# A nanobody against DNA polymerase V

A tryptophan on one of the target's strands is the landmark of this site on DNA polymerase V from Verrucomicrobiota. Around it lie a histidine, aliphatic side chains and a loop with a run of lysines. The structures here are computed, and each verdict rests on a prediction about the interface, not on a measured affinity.

Target, possibly a single domain of the protein: MRLTPESLGISNRTACFAVRVRGSSMIGAGILDGDLALLEKKKPREGQIVAALIDGECTLKRLIWDSRLGHVLRSENPDFADLRPVQDLTVQGVLVAIVRKVE

Starting nanobody: QVQLQESGGGLEQPGGSLRLSCATSGVTSSIDAMGWYRQAPGKQRELVATFRGDDSEEYADFVEGRFTISRDNAKNTVYLQMNGLRPEDTAVYYCHALIFRNRRPETRFYWGQGTQVTVSS

Folding the sequences together gives this model.
Amino acid sequence: MRLTPESLGISNRTACFAVRVRGSSMIGAGILDGDLALLEKKKPREGQIVAALIDGECTLKRLIWDSRLGHVLRSENPDFADLRPVQDLTVQGVLVAIVRKVE
Amino acid sequence: QVQLQESGGGLEQPGGSLRLSCATSGVTSSIDAMGWYRQAPGKQRELVATFRGDDSEEYADFVEGRFTISRDNAKNTVYLQMNGLRPEDTAVYYCHALIFRNRRPETRFYWGQGTQVTVSS
């Protein structure tokens, strides 16, 4: 069996990319250090986990709408503070899948 | 290169009115969201009013019906009509836009430079 973009519900393979997860900022979403995150380059919806470009690095965050603050980028770990995008910011894609090798 | 340019800020008396404008340049895609935030000294930037999605308008609770957001799509401009101004409305007001680019697929958050609104005590 092969994991393909189509088996993950991705209709356009050229609109996908992968990043290696580093650190613990998303452990509350079951995303662990060393995971391979598969992303699709599409318009994000609120509540989705997105890849945001922060300090030149692609970082996973949950995109949240807050009625007082607007859009907030949230780590899924209470030890991490929310990121308020008070500067120009690029969101590169929406998380589609996590691949983890089990040994 | 997308740029947002605010104008219309200034000094006003309590109970007065101001109309803020934000002109957008450099946009080759549709704008998904556009609106106004503010930041008072020592406070976090907060939502004032925004268009979300198509025609959906959202206002912060503190607005209490005093401000109205509107837009002129032919001019790529969004407005904030501010009535019943209070001293606590004193802040820098920022235009904000969220734009999805089709040809290089990505979503970008843009901010203007801000315009000062001061309401005398």

Residues are numbered sequentially along each chain, not by an antibody scheme. The binder's CDR2 meets that tryptophan, target W65, while CDR3 runs past target K41 to K43 and pairs with the backbone of target L89 and V91. All mutations are in the binder. Each mutant is built from and compared with the reference, the best design so far, initially the starting nanobody.

## F100E and Y110R

Would F100E with Y110R be a step backward for this binder?

Result: Yes, predicted binding worsens sharply. In the reference, F100 of CDR3 lies against target K42 and K43, and Y110 only grazes target D88. Both new charges look complementary to those neighbours, yet the mutant has no reliable docked structure to explain the loss.

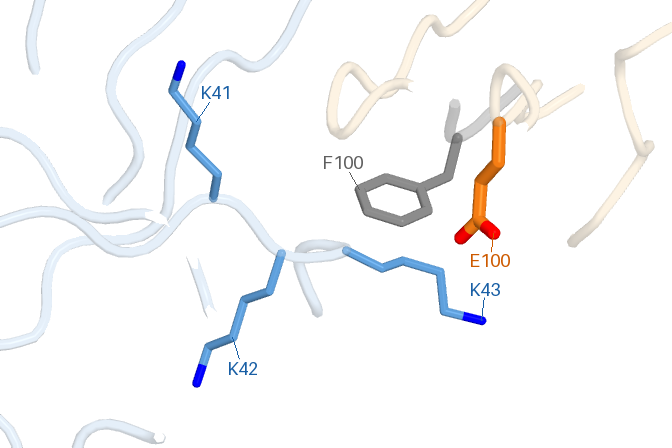
F100E beside target K41, K42 and K43, with the old side chain gray, the new one orange and target residues blue. Throughout, dashed lines are the polar contacts of just the one model drawn; the description keeps to bonds found in a majority of the models.

## R52V and Y110I

Do R52V and Y110I sacrifice binding strength?

Result: Yes, predicted strength is sacrificed. R52 in CDR2 forms a salt bridge with target E46 and rests on target W65; the short valine does neither. I110 sits more firmly against target D88 than tyrosine does, but either mutation could be responsible.

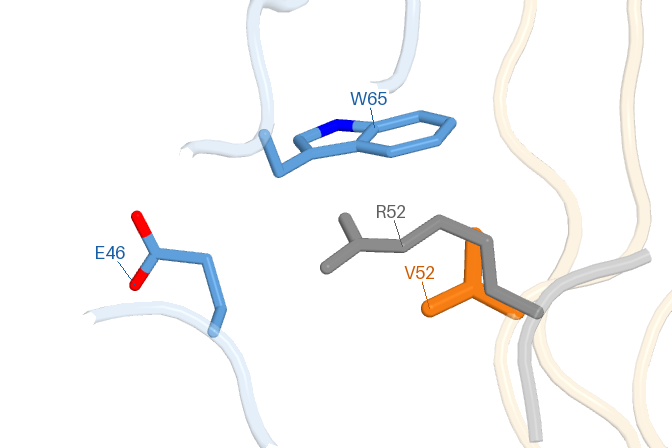
R52V with target E46 and W65.

## D32E and R52Q

Is binding preserved, improved or reduced following D32E and R52Q?

Result: Reduced, by prediction. In CDR1, E32 keeps the aspartate's salt bridge to target K43. Q52 loses the bridge to target E46 and hardly reaches target W65, making it the likelier cause.

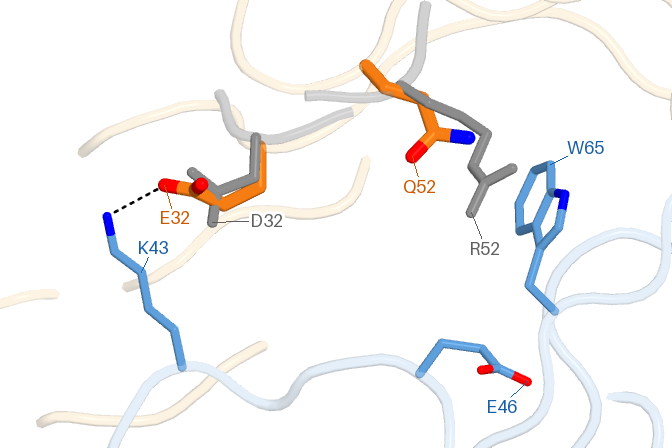
D32E and R52Q with target K43, E46 and W65.

## F100Y and F109W

What do F100Y and F109W do to affinity for the target?

Result: They leave predicted affinity about unchanged. Y100 keeps the contacts with target K42 and K43. In CDR3, F109 sits among target H71, P85 and L89; tryptophan gives up P85, adds L63, L73 and V91, and hydrogen bonds to the H71 backbone. Binder R45 and E58 lose hydrogen bonds, perhaps offsetting those gains. The reference stays.

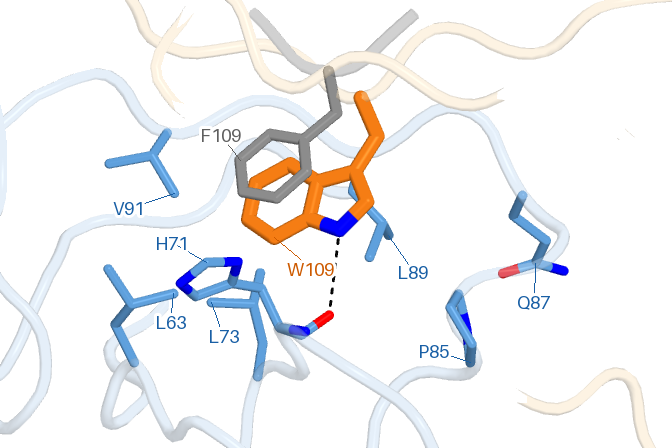
F109W among target L63, H71, L73, P85, Q87, L89 and V91.

## R52K and T107E

How would you characterise the impact of R52K and T107E on the bound state?

Result: The modelled bound state is strongly destabilised. K52 retains both arginine contacts. E107 in CDR3 keeps threonine's contact with target P44 and backbone bond to V91, and adds contact with V91. Binder E58 loses its hydrogen bond to target W65. Contacts explain little, though a carboxylate between nonpolar residues may be costly.

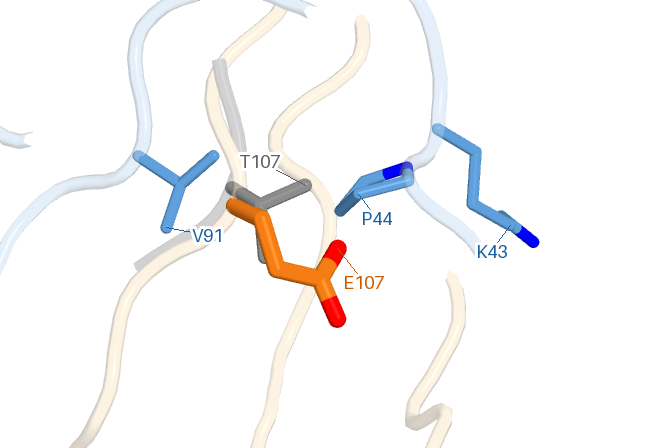
T107E with target K43, P44 and V91.

## D32A and T50G

Do D32A and T50G improve complementarity at the interface?

Result: No, predicted binding worsens. A32 still touches target K43 but cannot form a salt bridge, and G50 in CDR2 loses threonine's contact with target W65. Hydrogen bonds from binder Q44, R45 and F109 also disappear, suggesting a wider shift that cannot be assigned to either mutation.

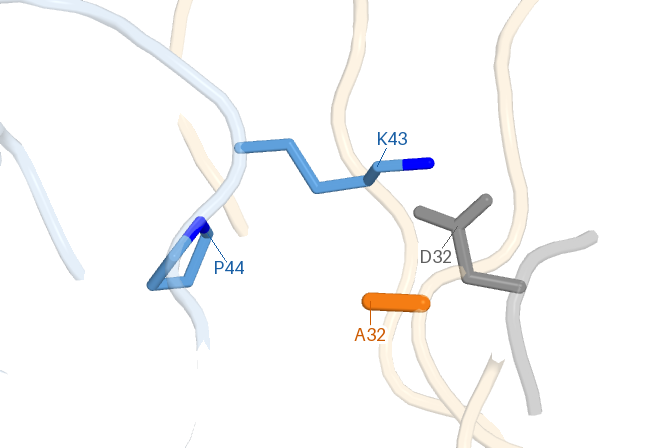
D32A with target K43 and P44.

## F100L and Y110N

Would F100L with Y110N set the binder back?

Result: Yes, predicted binding is much worse. The aromatic rings beside target K42, K43 and D88 are both gone, and no trustworthy complex emerges. As with F100E and Y110R, the two positions cannot be separated.

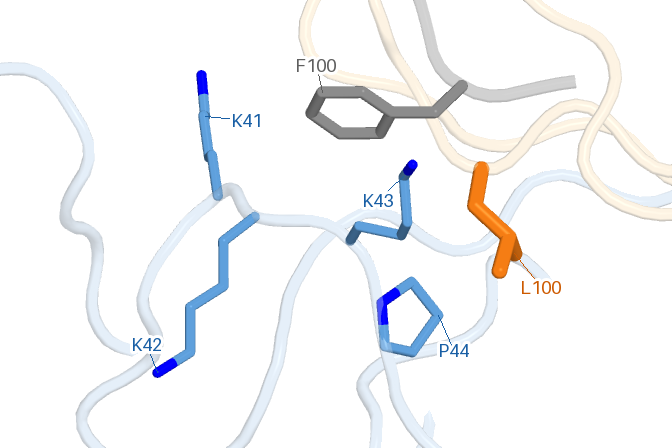
F100L laid onto the reference pose, near target K41, K42, K43 and P44.

## P105E and F109M

Do P105E and F109M cost binding strength?

Result: Yes, predicted strength falls steeply. E105 in CDR3 touches target K41 as proline does, though it is binder E106 that gains a salt bridge there. M109 keeps target H71 and L89 but loses P85. A flexible chain may fill this pocket less well than a ring, but P105E could also contribute.

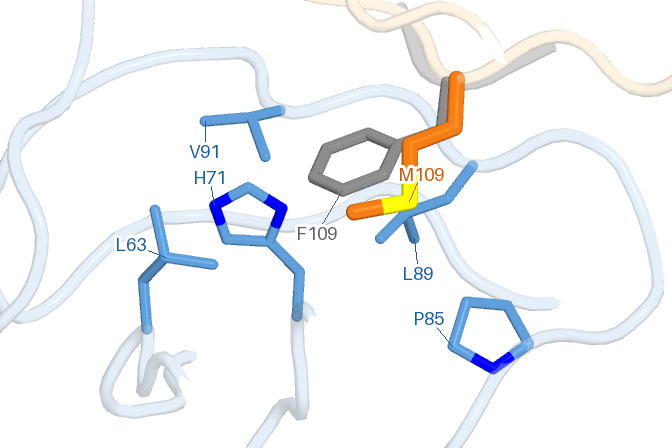
F109M among target L63, H71, P85, L89 and V91.

## P105L and T107S

Following P105L and T107S, is binding preserved, improved or reduced?

Result: Improved, by prediction. L105 still meets target K41, and S107 keeps target P44 and the backbone bond to V91. Binder E106 gains a salt bridge to target K41 and contact with Q92, while binder S30 hydrogen bonds to target K43. The loop may settle better, although both new bonds also appear with P105E and F109M, so they cannot be the whole explanation. Both mutations are carried forward in the new reference.

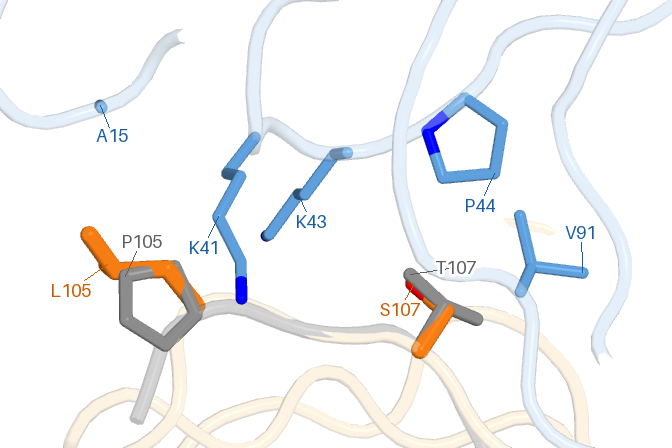
T107S and P105L with target A15, K41, K43, P44 and V91.

## A33V and L98F

What happens to affinity with A33V and L98F?

Result: Predicted affinity rises. A33 in CDR1 and L98 in CDR3 only brush target H71. Valine now presses against target W65 and H71, and phenylalanine against P44, H71 and V91. The larger nonpolar side chains appear to fill spare room, outweighing the loss of binder S30's hydrogen bond. Their separate shares are unknown, and both join the reference.

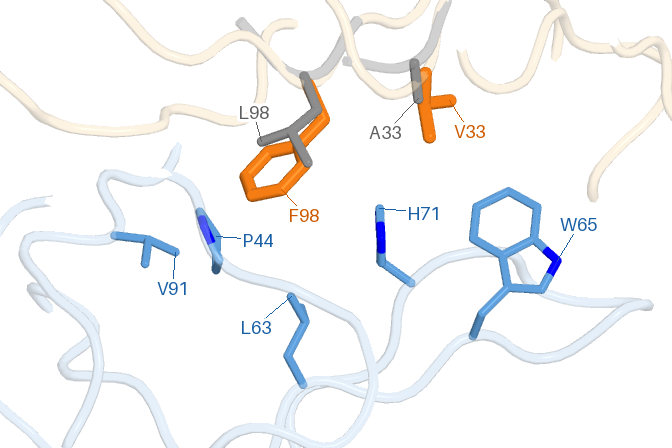
L98F and A33V with target P44, L63, W65, H71 and V91.

## R52K and F100W

How do R52K and F100W affect the bound state?

Result: Its predicted stability is essentially unaltered, so the reference stands. K52 stays on target W65 but loses the salt bridge to E46. W100 adds target K41 to K42 and K43, while binder R104 and E106 lose contacts with K41. Lysine's tolerance here points toward T107E as the trouble in their earlier pairing.

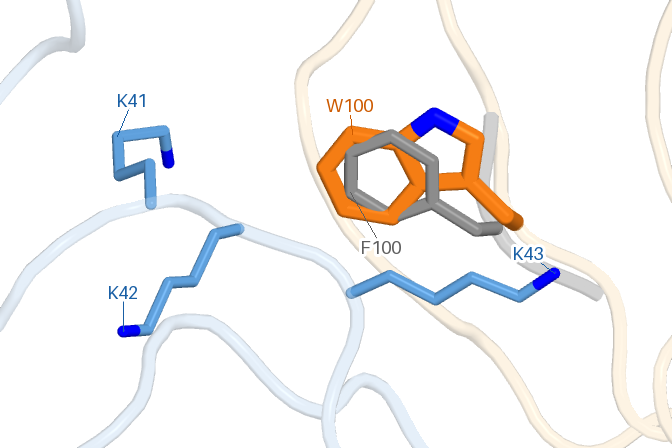
F100W beside target K41, K42 and K43.

## T50N and F109Y

Do T50N and F109Y make a better fit with the target?

Result: No, predicted binding worsens greatly. N50 still touches target W65. Y109 keeps phenylalanine's contacts and adds hydrogen bonds to target H71, while binder R45, R104 and E106 lose contacts. Burying a hydroxyl may cost more than those bonds return, but T50N is not excluded.

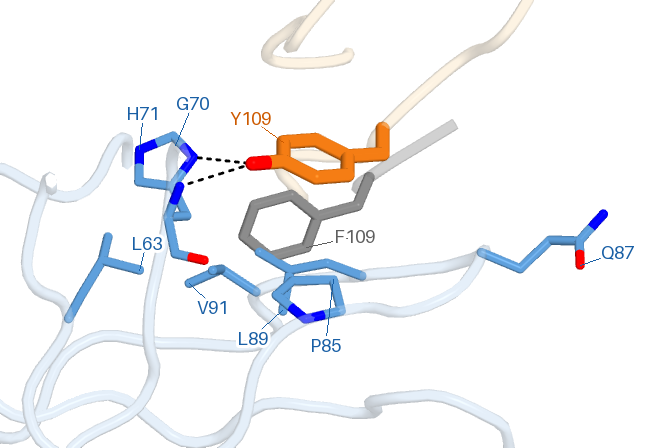
F109Y among target L63, G70, H71, P85, Q87, L89 and V91.

## S107D and Y110G

Would S107D with Y110G be a step backward?

Result: Yes, a large predicted one, with no dependable binding pose. Aspartate would put a charge where serine meets target P44 and V91, echoing T107E. Glycine removes the side chain near target D88 and may loosen the loop. Either could suffice.

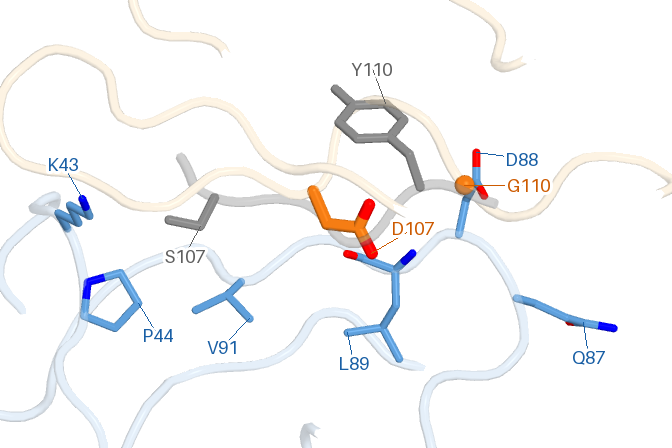
S107D and Y110G laid onto the reference pose, near target K43, P44, Q87, D88, L89 and V91.

## F100W and E106N

Is binding strength sacrificed by F100W and E106N?

Result: No, predicted strength is preserved, and the reference is kept. N106 in CDR3 holds target T90 and Q92 but loses glutamate's salt bridge to K41. W100 again extends to target K41, so the bridge is either dispensable or compensated.

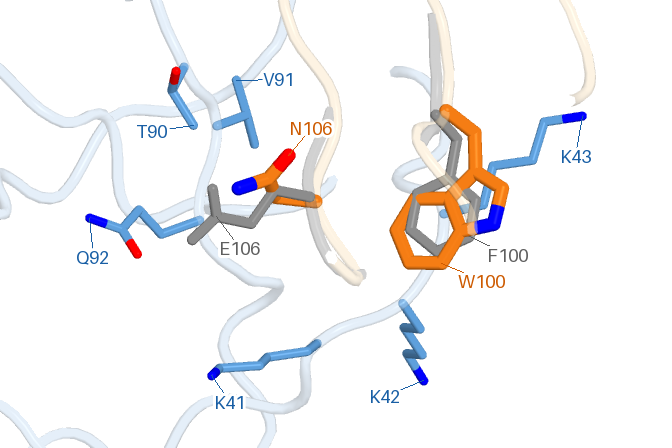
E106N and F100W with target K41, K42, K43, T90, V91 and Q92.

## R52K and E57I

Do R52K and E57I preserve, improve or reduce binding?

Result: Predicted binding is preserved, with no change of reference. Position 57 in CDR2 has no lasting target contact with either side chain. K52 again keeps target W65 without bridging to E46. Since valine and glutamine give up most or all of the W65 contact, reaching that ring may matter more than the bridge.

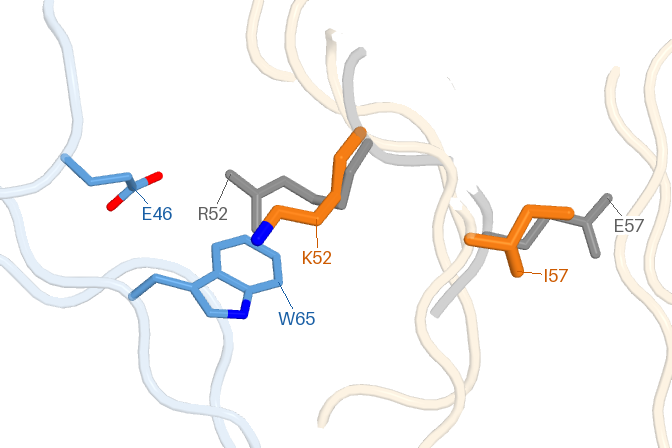
R52K and E57I with target E46 and W65.

## F100Y and F109L

What do F100Y and F109L do to affinity?

Result: They lower predicted affinity. Y100 keeps its lysine contacts, whereas L109 retains target P85 and L89 but loses H71. F100Y is tolerated alongside F109W in the starting background, so the smaller leucine is the likelier cause.

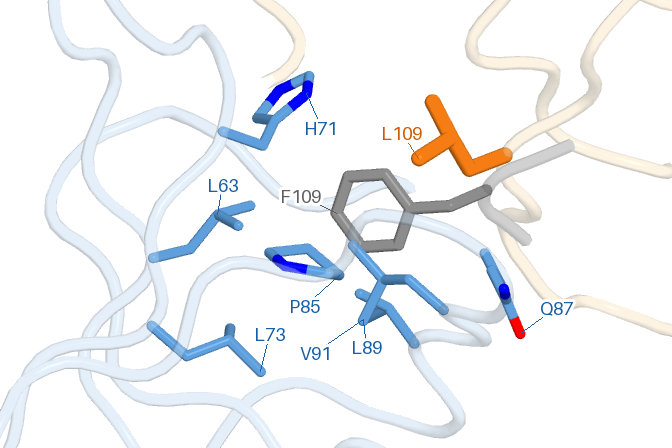
F109L among target L63, H71, L73, P85, Q87, L89 and V91.

## F100W and Y110N

What is the impact of F100W and Y110N on the bound state?

Result: It is predicted to be severely destabilised, and no credible pose remains. F100W is tolerated in other pairings, which implicates Y110N. The tyrosine's faint contact with target D88 does not explain this; it may instead support the shape of CDR3.

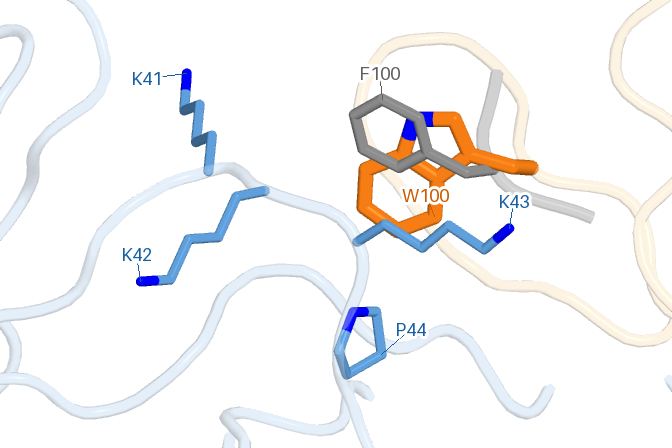
F100W near target K41, K42, K43 and P44.

## S29G and E57I

Is complementarity improved by S29G and E57I?

Result: No, predicted binding is about unchanged. Neither position 29 in CDR1 nor position 57 engages the target consistently, before or after. Neither mutation is retained.

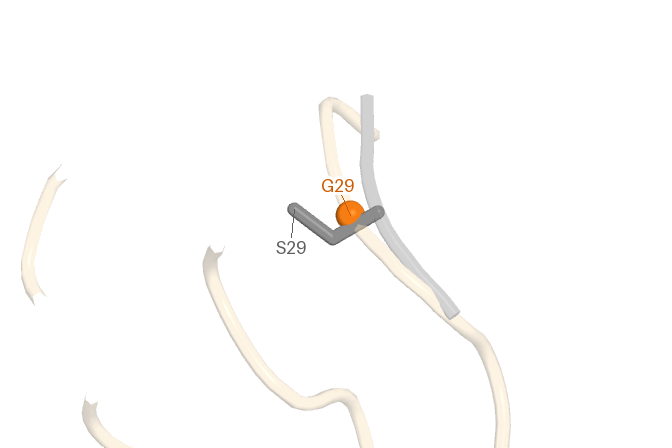
S29G, with no target residue close enough to be drawn.

## M34I and F100W

Would M34I with F100W move the binder backward?

Result: No, the prediction is more like standing still. Position 34 in CDR1 stays out of the interface, and W100 covers target K42 and K43 as phenylalanine does. Binder S30 gains a hydrogen bond while T50, R104 and E106 lose contacts. The reference remains.

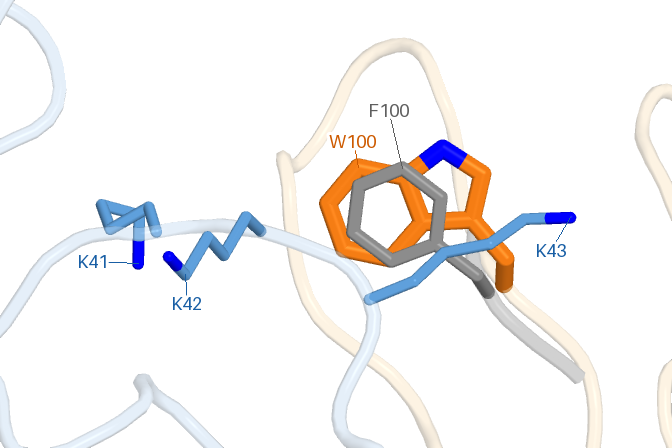
F100W next to target K41, K42 and K43.

## The resulting design

The best design carries A33V, L98F, P105L and T107S. It is predicted to bind better than the start, and its interface is modelled with confidence.

Final nanobody: QVQLQESGGGLEQPGGSLRLSCATSGVTSSIDVMGWYRQAPGKQRELVATFRGDDSEEYADFVEGRFTISRDNAKNTVYLQMNGLRPEDTAVYYCHAFIFRNRRLESRFYWGQGTQVTVSS

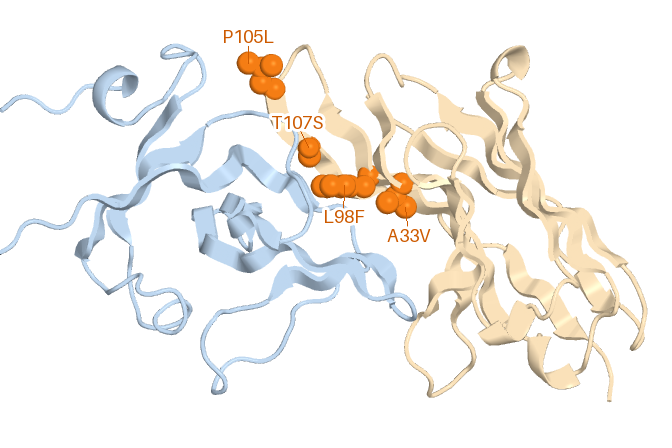
The whole final complex, target pale blue and binder pale orange, with side chains that differ from the start as orange spheres.

## What this target wants

The predictions favor nonpolar filling around target P44, W65, H71 and V91, supplied by binder V33 and F98 together. Binder F109 occupies the neighbouring pocket, where tryptophan also appears acceptable. Position 100 suits an aromatic ring against the target's lysines, and position 52 a long arginine or lysine that reaches target W65.

Along CDR3, the predictions favor L105 paired with a small, neutral S107, and backbone pairing from binder 107 and 109 to target V91 and L89. Binder T50 and E58 flank target W65, D32 meets target K43, and framework Q44, R45 and W111 hold the target loop from R84 to D88. Binder Y110 is best kept despite its slight contact, since every mutant replacing it fares worse.

The predictions argue against acids at 107, valine or glutamine at 52, and leucine, methionine or tyrosine at 109, though each is tested only alongside another mutation. Changes at 29, 34 and 57 offer no evident gain, and extra salt bridges or hydrogen bonds do not reliably improve predicted binding.